# Mutations in a minibinder against a Thermotogota phosphoesterase

The target is a phosphoesterase from Thermotogota.

Target sequence: MVKKALVISDTHGSVESFEKIIDLTGDIDFIIHAGDYLYHGPRNRIPRGYDPAKLAESFKLFGDRLIGVKGNCDAEIDFMLMGVSELPAIRFINLNSKKLLVFHGHKPVESEDAVIIIKGHTHIHELCTYENRIIMNPGSPSLPKDGTPGTFGVIEFGDTVSLYIHDLNGRLIKKEGFK

Starting binder sequence: QSYPAGSRPYIKILLMIFQEALAEAEESKSLSQKGLLVLDDSDGFLDDEEYDSKIKFIEEQIESLKRQLQ

A model of the two together, with the target as the first chain:
């Protein structure tokens, strides 16, 4: 059975950018979020459509379908607003016999056996193969630092794994895959 | 444990979030004016006008939330 995951990070409280992503992706099975959910950050401008309460409610509706890690801007009070216990800094996920590592990226993390590494923090999208592993950073949909209008990721899990980065205009920016 | 959206405890949580954001923005502005602000790879660069605009936005959110608690 093919499963579709939305991969996002560094949403920083922008409900507008999240709603745009949902409109662009349609039905998804779950969200992988690499951190920095609600707080704009002490040194960033206010993102367009900043509404941390409304975004927190949107995330809460996904329940167990949101798989997340803690970023550097995430405080206990942000998790209270989202209705979750404090999220871990590092998460391993097994999907379709593939091991994924998720972490934010403000602190280094090493893994010997993950085949997909998902991180955020930089607000710069990345999708590449390195040493037989796929590195994915979905960038930021709301506070991009890579010259895009904002980005997000999609992973389709099946007999093959296909990974995509799109911008908020719906343009495909990068793709990767393996078997 | 979460609170219902719009409840008084939920609004108090939001108020605390914005009050902390205000304190951090004012500190960052002060450090920037003194040439002491350290930026990392994920940070933006804000001039004084942009800090003032951010602070005004946050203050407006705080004022709105306080009115909801009346």
């Amino acid at each position: 059975m093919v499963k579709k995951a939305l991969v996002i990070s560094d949403t920083h409280g922008s409900v507008e950018s999240f709603e745009k992503i949902i409109d662009l992706t349609g039905d998804i099975d779950f969200i992988i979020h690499a951190g920095d959910y609600l707080y704009h950050g002490p040194r960033n401008r206010i993102p367009r459509g900043y509404d941390p309460a409304k975004l927190a409610e949107s995330f809460k509706l996904f329940g167990d379908r949101l798989i997340g890690v803690k970023g550097n801007c995430d405080a206990e009070i942000d998790f209270m607003l989202m209705g979750v216990s404090e999220l871990p800094a590092i998460r391993f996920i097994n999907l379709n016999s593939k091991k994924l590592l998720v972490f934010h990226g403000h602190k280094p993390v090493e893994s010997e056996d993950a085949v997909i590494i998902i991180k955020g923090h930089t607000h710069i999208h990345e999708l590449c193969t390195y040493e037989n592993r796929i590195i994915m950073n979905p960038g930021s949909p709301s506070l991009p630092k890579d010259g895009t209008p904002g980005t997000f990721g999609v992973i389709e899990f099946g007999d093959t794994v296909s990974l995509y980065i799109h911008d908020l205009n719906g343009r495909l920016i990068k793709k990767e895959g393996f078997k | 444990q979460s609170y219902p959206a719009g409840s008084r405890p939920y609004i108090k949580i939001l108020l605390m979030i914005f009050q902390e954001a205000l304190a951090e923005a004012e500190e960052s502005k002060s450090l920037s004016q003194k040439g002491l602000l350290v930026l990392d790879d994920s940070d933006g660069f804000l001039d004084d006008e942009e800090y003032d605009s951010k602070i005004k936005f946050i203050e407006e959110q705080i004022e709105s939330l306080k009115r909801q608690l009346q």

Every structure and outcome here is computed rather than measured, with each verdict resting on a score for a predicted interface.

## Glutamate 24 to methionine

Changing binder glutamate 24 to methionine leaves the score about level with that of the template, the best design so far and at this point the starting sequence. In the first helix, Glu24 hydrogen-bonds to target Tyr39 and lies against both that ring and Pro42. Methionine keeps only the proline contact, which suggests that the hydrogen bond is dispensable. The template keeps glutamate.

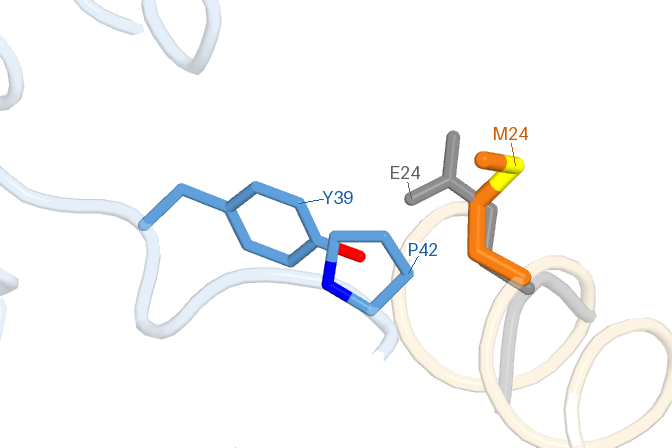
Glutamate 24 to methionine beside target Tyr39 and Pro42, with the old side chain gray, the new one orange and target residues blue. The close-ups each come from a single predicted structure, whose polar contacts are dashed; a bond that most other predictions lack is treated as absent in the text.

## Valine 38 to isoleucine

Mutating binder valine 38 to isoleucine makes no real difference to predicted binding. Both side chains only graze target Arg43 from the binder's loop, so the extra carbon seems to find little to cover. Valine stays.

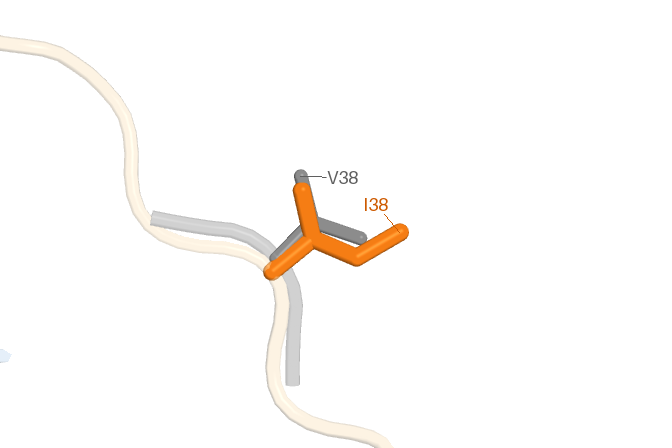
Valine 38 to isoleucine, with no target residue near enough to draw.

## Tyrosine 51 to glycine

The candidate carrying tyrosine 51 to glycine, in the binder's second helix, is far inferior by the score and is set aside. Tyr51 only brushes target Pro42 and Arg43, and the mutant cannot be placed reliably, so the contacts do not explain so large a loss. The ring may support the binder's own fold, or flexible glycine may destabilize the helix.

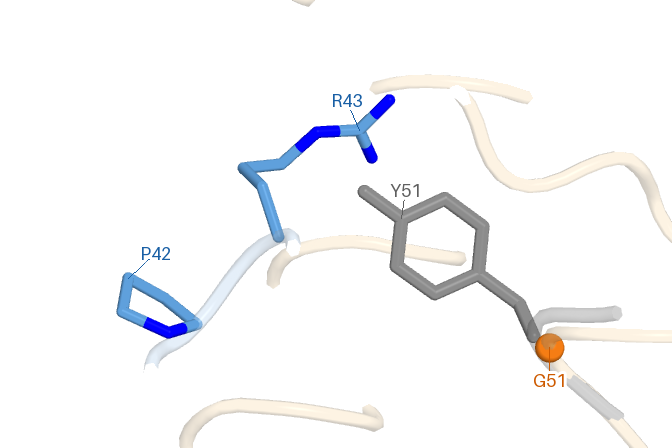
Tyrosine 51 to glycine, with target Pro42 and Arg43.

## Aspartate 41 to asparagine

With the loop mutation aspartate 41 to asparagine, the binder scores much as before. Asp41 lies at the fringe of target Thr122 and Lys145, and asparagine keeps a faint contact with the lysine. The negative charge appears to contribute little here, and the template is unchanged.

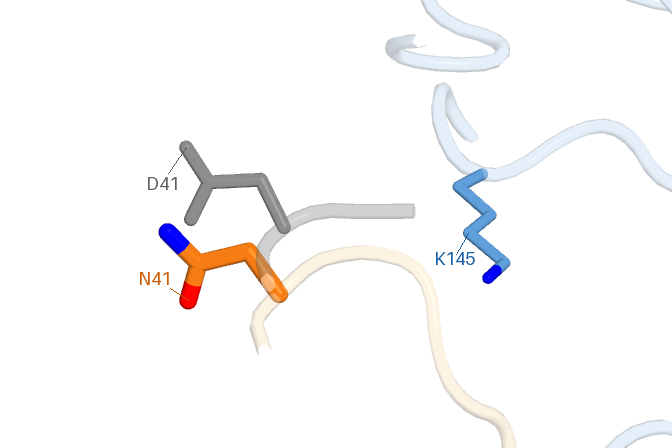
Aspartate 41 to asparagine, near target Lys145.

## Glutamate 24 to arginine

When glutamate 24 is changed to arginine, the binder is predicted to bind more weakly. No dependable pose shows what becomes of the contacts with target Tyr39 and Pro42. Since methionine is tolerated, loss of the acid is unlikely to be the whole cause; a long, positive side chain may be unwelcome near the target loop bearing Arg43 and Arg45. Glutamate remains.

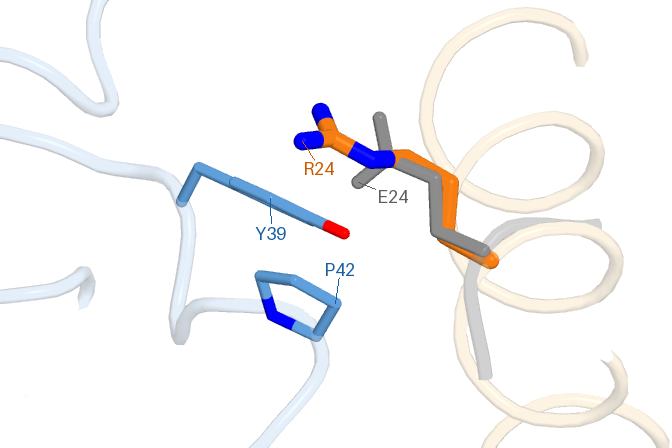
Glutamate 24 to arginine, beside target Tyr39 and Pro42.

## Leucine 46 to serine

Leucine 46 to serine, in the binder's loop, gives a candidate that is inferior by the score. Leucine rests against target Asn44 and Arg45, whereas serine makes no lasting contact.

The loop also rearranges. Binder Asp40 gains packing and a backbone hydrogen bond with target Arg43, plus a salt bridge to Lys145. Meanwhile, binder Ser42 leaves target His121, and target Arg43 loses its packing with binder Asp43 and its backbone bond to Gly44. Leucine, which is retained, may help hold this loop in register.

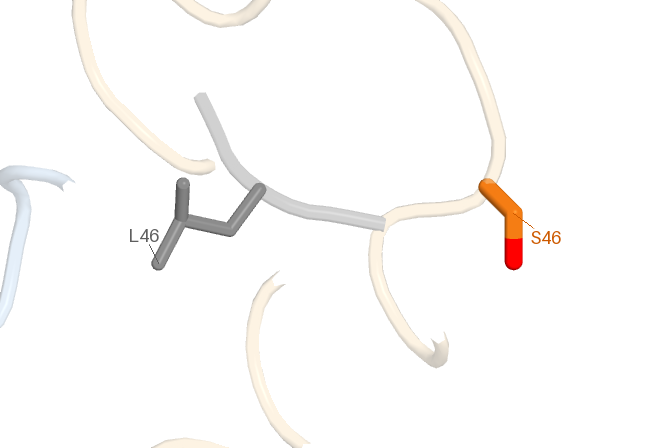
Leucine 46 to serine, with the old binder overlaid on the new pose and no target residue close enough to show.

## Tyrosine 3 to aspartate and serine 42 to asparagine

This candidate combines tyrosine 3 to aspartate with serine 42 to asparagine, and it is predicted to bind more weakly. In the template, binder Tyr3, near the chain's start, skims target Lys60, while binder Ser42, in the loop, sits against target His121. The mutant's placement is uncertain, and the loss cannot be assigned to either mutation. Neither is kept.

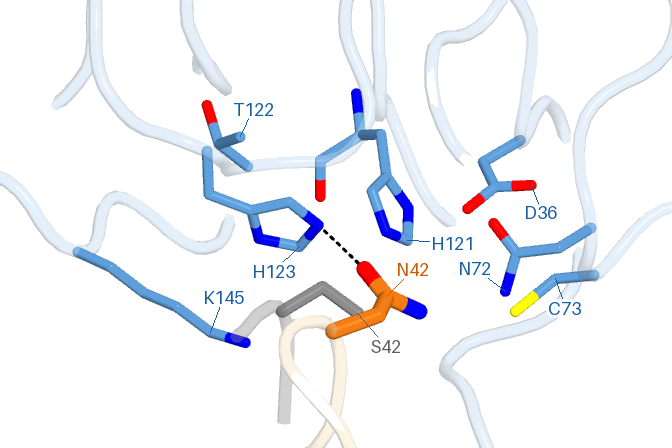
Serine 42 to asparagine, among target residues including His121, Thr122, His123 and Lys145.

## Leucine 37 to phenylalanine

The score hardly moves when binder leucine 37 is mutated to phenylalanine. Leucine leans on target Arg43 from the loop, but the ring finds no stable partner. Instead, binder Val38 and Phe45 meet that arginine, and binder Ser28 meets target Pro42. These gains may offset the losses: binder Ser42 leaves target His121, and binder Gly44 gives up its hydrogen bonds to target Arg43 and Asn44. The template keeps leucine.

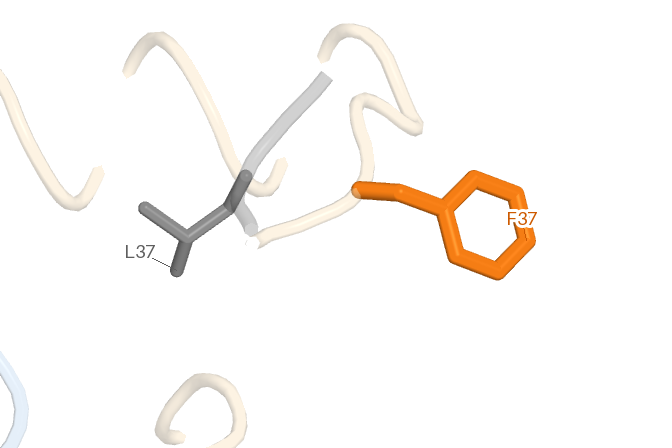
Leucine 37 to phenylalanine, with the old binder superimposed on the new pose and no target residue within drawing range.

## Glutamate 20 to arginine

With glutamate 20 changed to arginine in the first helix, the binder is predicted to bind far more tightly. Glutamate has no consistent contact with the target. Arginine lies along target Tyr39 and Ile77 and forms a salt bridge with Asp78, while binder Ile13 gains contact with target Met80.

Charge complementarity is the likely explanation: a positive group replaces a negative one near a target acid, and arginine's hydrocarbon stem can cover the neighbouring nonpolar surface. This candidate becomes the template.

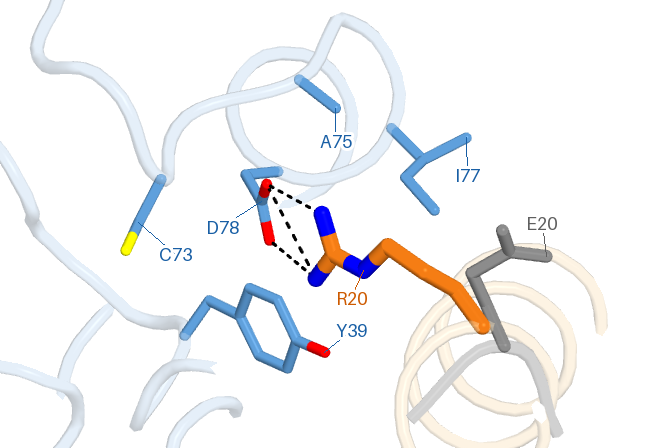
Glutamate 20 to arginine, with target Tyr39, Cys73, Ala75, Ile77 and Asp78.

## Aspartate 43 to histidine and tyrosine 51 to alanine

Together, aspartate 43 to histidine and tyrosine 51 to alanine make the binder far inferior to the new template by the score. In that template, loop residue Asp43 forms a salt bridge with target Arg43 and a backbone hydrogen bond to Lys145. Histidine still touches the arginine and hydrogen-bonds to it, but loses those two interactions. Binder Ala51 lacks tyrosine's light contact with target Pro42 and Arg43.

Target Arg43 also loses its packing with binder Leu39 and its backbone bond to Gly44, although binder Lys54 gains a hydrogen bond to target His40. The earlier glycine result makes removal of Tyr51 a plausible contributor, but the effects cannot be separated. Both mutations are dropped.

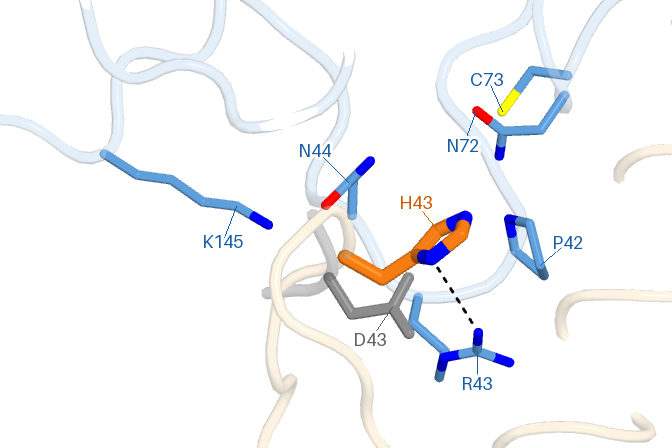
Aspartate 43 to histidine, with target residues including Pro42, Arg43, Asn44 and Lys145.

## Leucine 46 to phenylalanine

A binder carrying leucine 46 to phenylalanine is predicted to bind much more weakly. In the current template, leucine touches target Arg43, Asn44 and Arg45, and phenylalanine does the same. However, the backbone of binder Gly44 loses its hydrogen bond to target Asn44. The larger ring may distort the loop, though this small change in contacts hardly explains the size of the drop. Leucine stays.

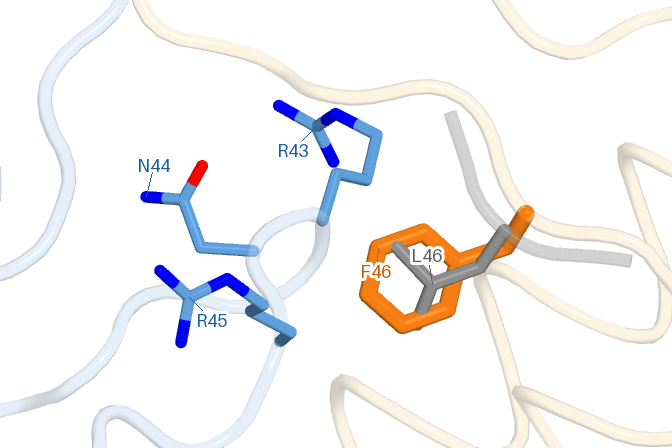
Leucine 46 to phenylalanine, beside target Arg43, Asn44 and Arg45.

## Alanine 21 to valine

Alanine 21 to valine, in the binder's first helix, is inferior by the score. Alanine fits against target Tyr39; valine also reaches Pro42, and the pose shifts. Binder Tyr10, Ile13 and Leu14 gain contacts with target Asp51, Ala53 and Pro52, respectively. In exchange, Tyr10 loses its hydrogen bond to target Glu57 and its contact with Leu81, and Ile13 leaves target Met80. The branched side chain probably needs more room than this site offers, and alanine is retained.

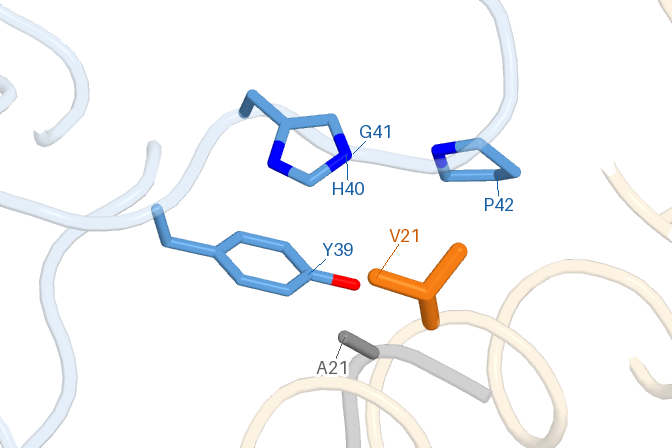
Alanine 21 to valine, with target Tyr39, His40, Gly41 and Pro42.

## Leucine 46 to histidine

Weaker binding is predicted for binder leucine 46 to histidine. The polar ring does not maintain leucine's contacts with target Arg43, Asn44 and Arg45, and binder Leu39 also parts from that first arginine. With serine and phenylalanine, this suggests that the site favors leucine's shape as well as its nonpolar character. The template is unchanged.

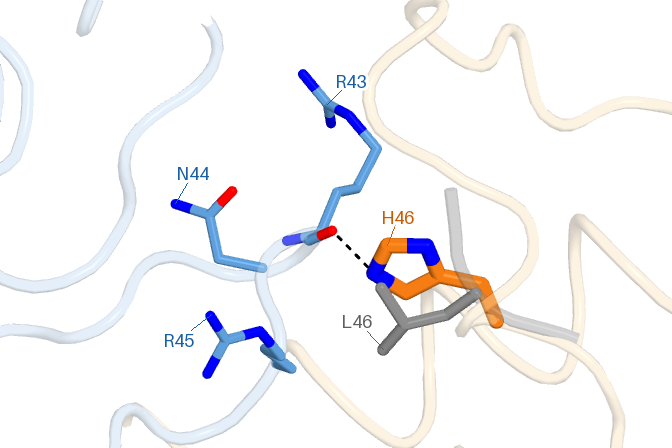
Leucine 46 to histidine, near target Arg43, Asn44 and Arg45.

## Isoleucine 17 to phenylalanine

Mutating isoleucine 17 to phenylalanine in the binder's first helix yields a candidate that is superior by the score. Isoleucine contacts target Ile77 and Leu81. Phenylalanine gives up Ile77, keeps Leu81 and extends to target Leu38, Tyr39, Pro52 and Asp78. The ring appears to fill a largely hydrophobic hollow, outweighing the loss of the hydrogen bond from binder Tyr10 to target Glu57. Phe17 joins Arg20 in the template.

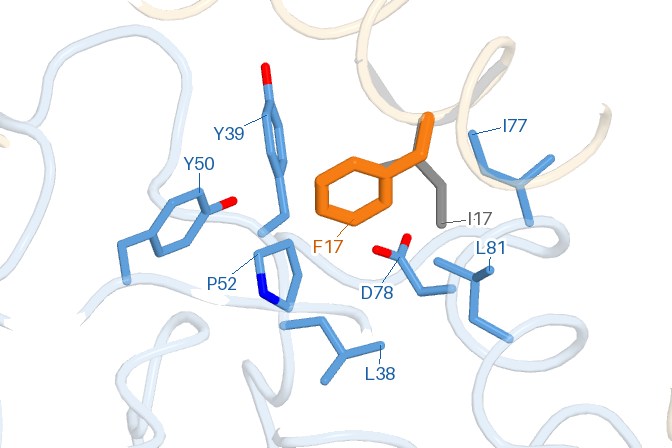
Isoleucine 17 to phenylalanine, among target Leu38, Tyr39, Tyr50, Pro52, Ile77, Asp78 and Leu81.

## Tyrosine 10 to phenylalanine and glycine 44 to aspartate

Pairing tyrosine 10 to phenylalanine with glycine 44 to aspartate gives a binder predicted to bind more tightly. In the first helix, Phe10 covers target Ala53 and Leu81 as tyrosine does. In the loop, Asp44 preserves glycine's backbone hydrogen bonds to target Arg43 and Asn44. It adds packing against target Asn44 and Arg45, a hydrogen bond to the Arg45 backbone, and salt bridges with Arg45 and Lys145.

Elsewhere, binder Glu24 gains contact with target Pro42, binder Ser28 hydrogen-bonds to that proline's backbone, and binder Ser42 meets target His123. Binder Asp41 loses hydrogen bonds to target His121 and Lys145, and binder Leu46 leaves target Asn44. An acid between basic residues is a plausible source of the gain, but neither mutation is tested alone. Both enter the template.

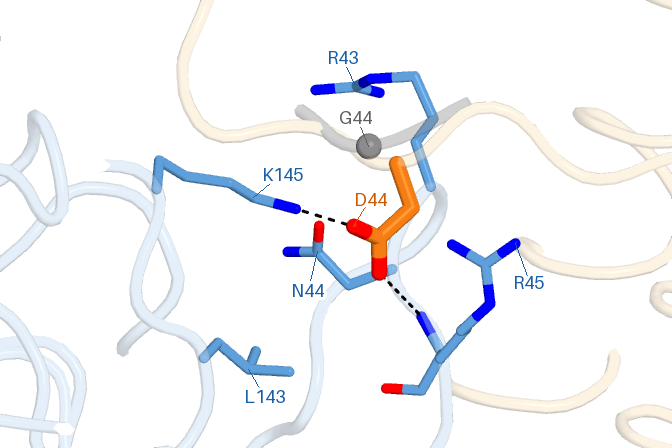
Glycine 44 to aspartate, with target Arg43, Asn44, Arg45, Leu143 and Lys145.

## Serine 28 to valine

Serine 28 to valine, in the binder's first helix, is about even with the template by the score. Serine's hydrogen bond to the backbone of target Pro42 gives way to packing against Pro42 and Arg43. The trade seems balanced, and serine stays.

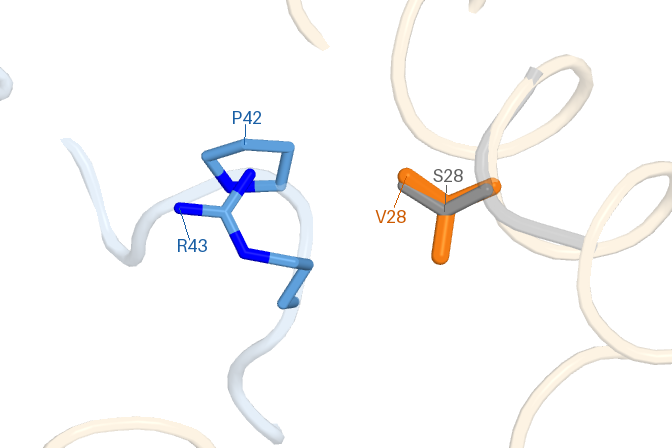
Serine 28 to valine, beside target Pro42 and Arg43.

## Phenylalanine 18 to asparagine

Predicted binding is essentially unchanged by phenylalanine 18 to asparagine, also in the binder's first helix. The ring's contacts with target Tyr50 and Pro52 disappear, asparagine makes no persistent ones, and binder Lys54 gains contact with target His40. Either the new contact compensates or the ring contributes less than its packing suggests. The template keeps phenylalanine.

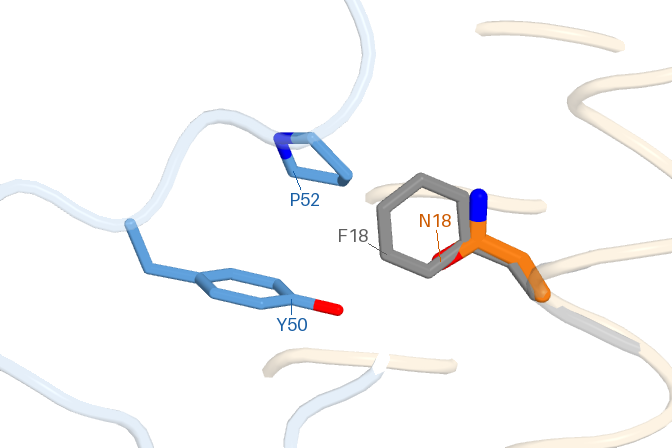
Phenylalanine 18 to asparagine, near target Tyr50 and Pro52.

## The final design

The best design carries tyrosine 10 to phenylalanine, isoleucine 17 to phenylalanine, glutamate 20 to arginine and glycine 44 to aspartate. It is far superior to the start by the score, and its interface is predicted with confidence.

Final binder sequence: QSYPAGSRPFIKILLMFFQRALAEAEESKSLSQKGLLVLDDSDDFLDDEEYDSKIKFIEEQIESLKRQLQ

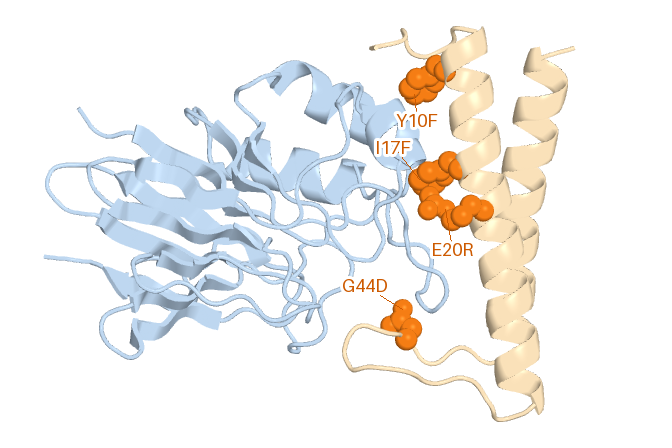
The final complex, with the target pale blue, the binder pale orange and side chains that differ from the start as orange spheres.

## What the predictions favor against this target

The predictions favor a first helix with a nonpolar face, formed by binder Phe10, Ile13, Leu14, Met16 and Phe17, over target Pro52, Ala53, Ile77, Met80 and Leu81. Binder position 17 does better with an aromatic ring than with isoleucine. Position 20 benefits greatly from a long, positive side chain that reaches target Asp78, while position 21 appears to need a small one against target Tyr39.

Opposite target Arg43, Arg45 and Lys145, the favored binder has an acidic loop, with aspartates at 43 and 44, although both positions are varied only alongside another mutation. Leucine suits binder position 46 better than any replacement tried. In the second helix, Tyr51 seems worth keeping despite its slight contact. Binder Glu50 pairs with target Arg45, binder Lys54 bonds to the target loop's backbone, and binder Phe57 covers target Ile46 and Tyr50, but these roles are untested by mutation.

The predictions argue against arginine at binder position 24, valine at 21, glycine at 51, and serine, histidine or phenylalanine at 46. They also disfavor Asp3 with Asn42, and His43 with Ala51. Binder positions 18, 28, 37, 38 and 41 each tolerate the substitution tried, as 24 tolerates methionine, so a visible contact alone does not show how much a residue matters to predicted binding.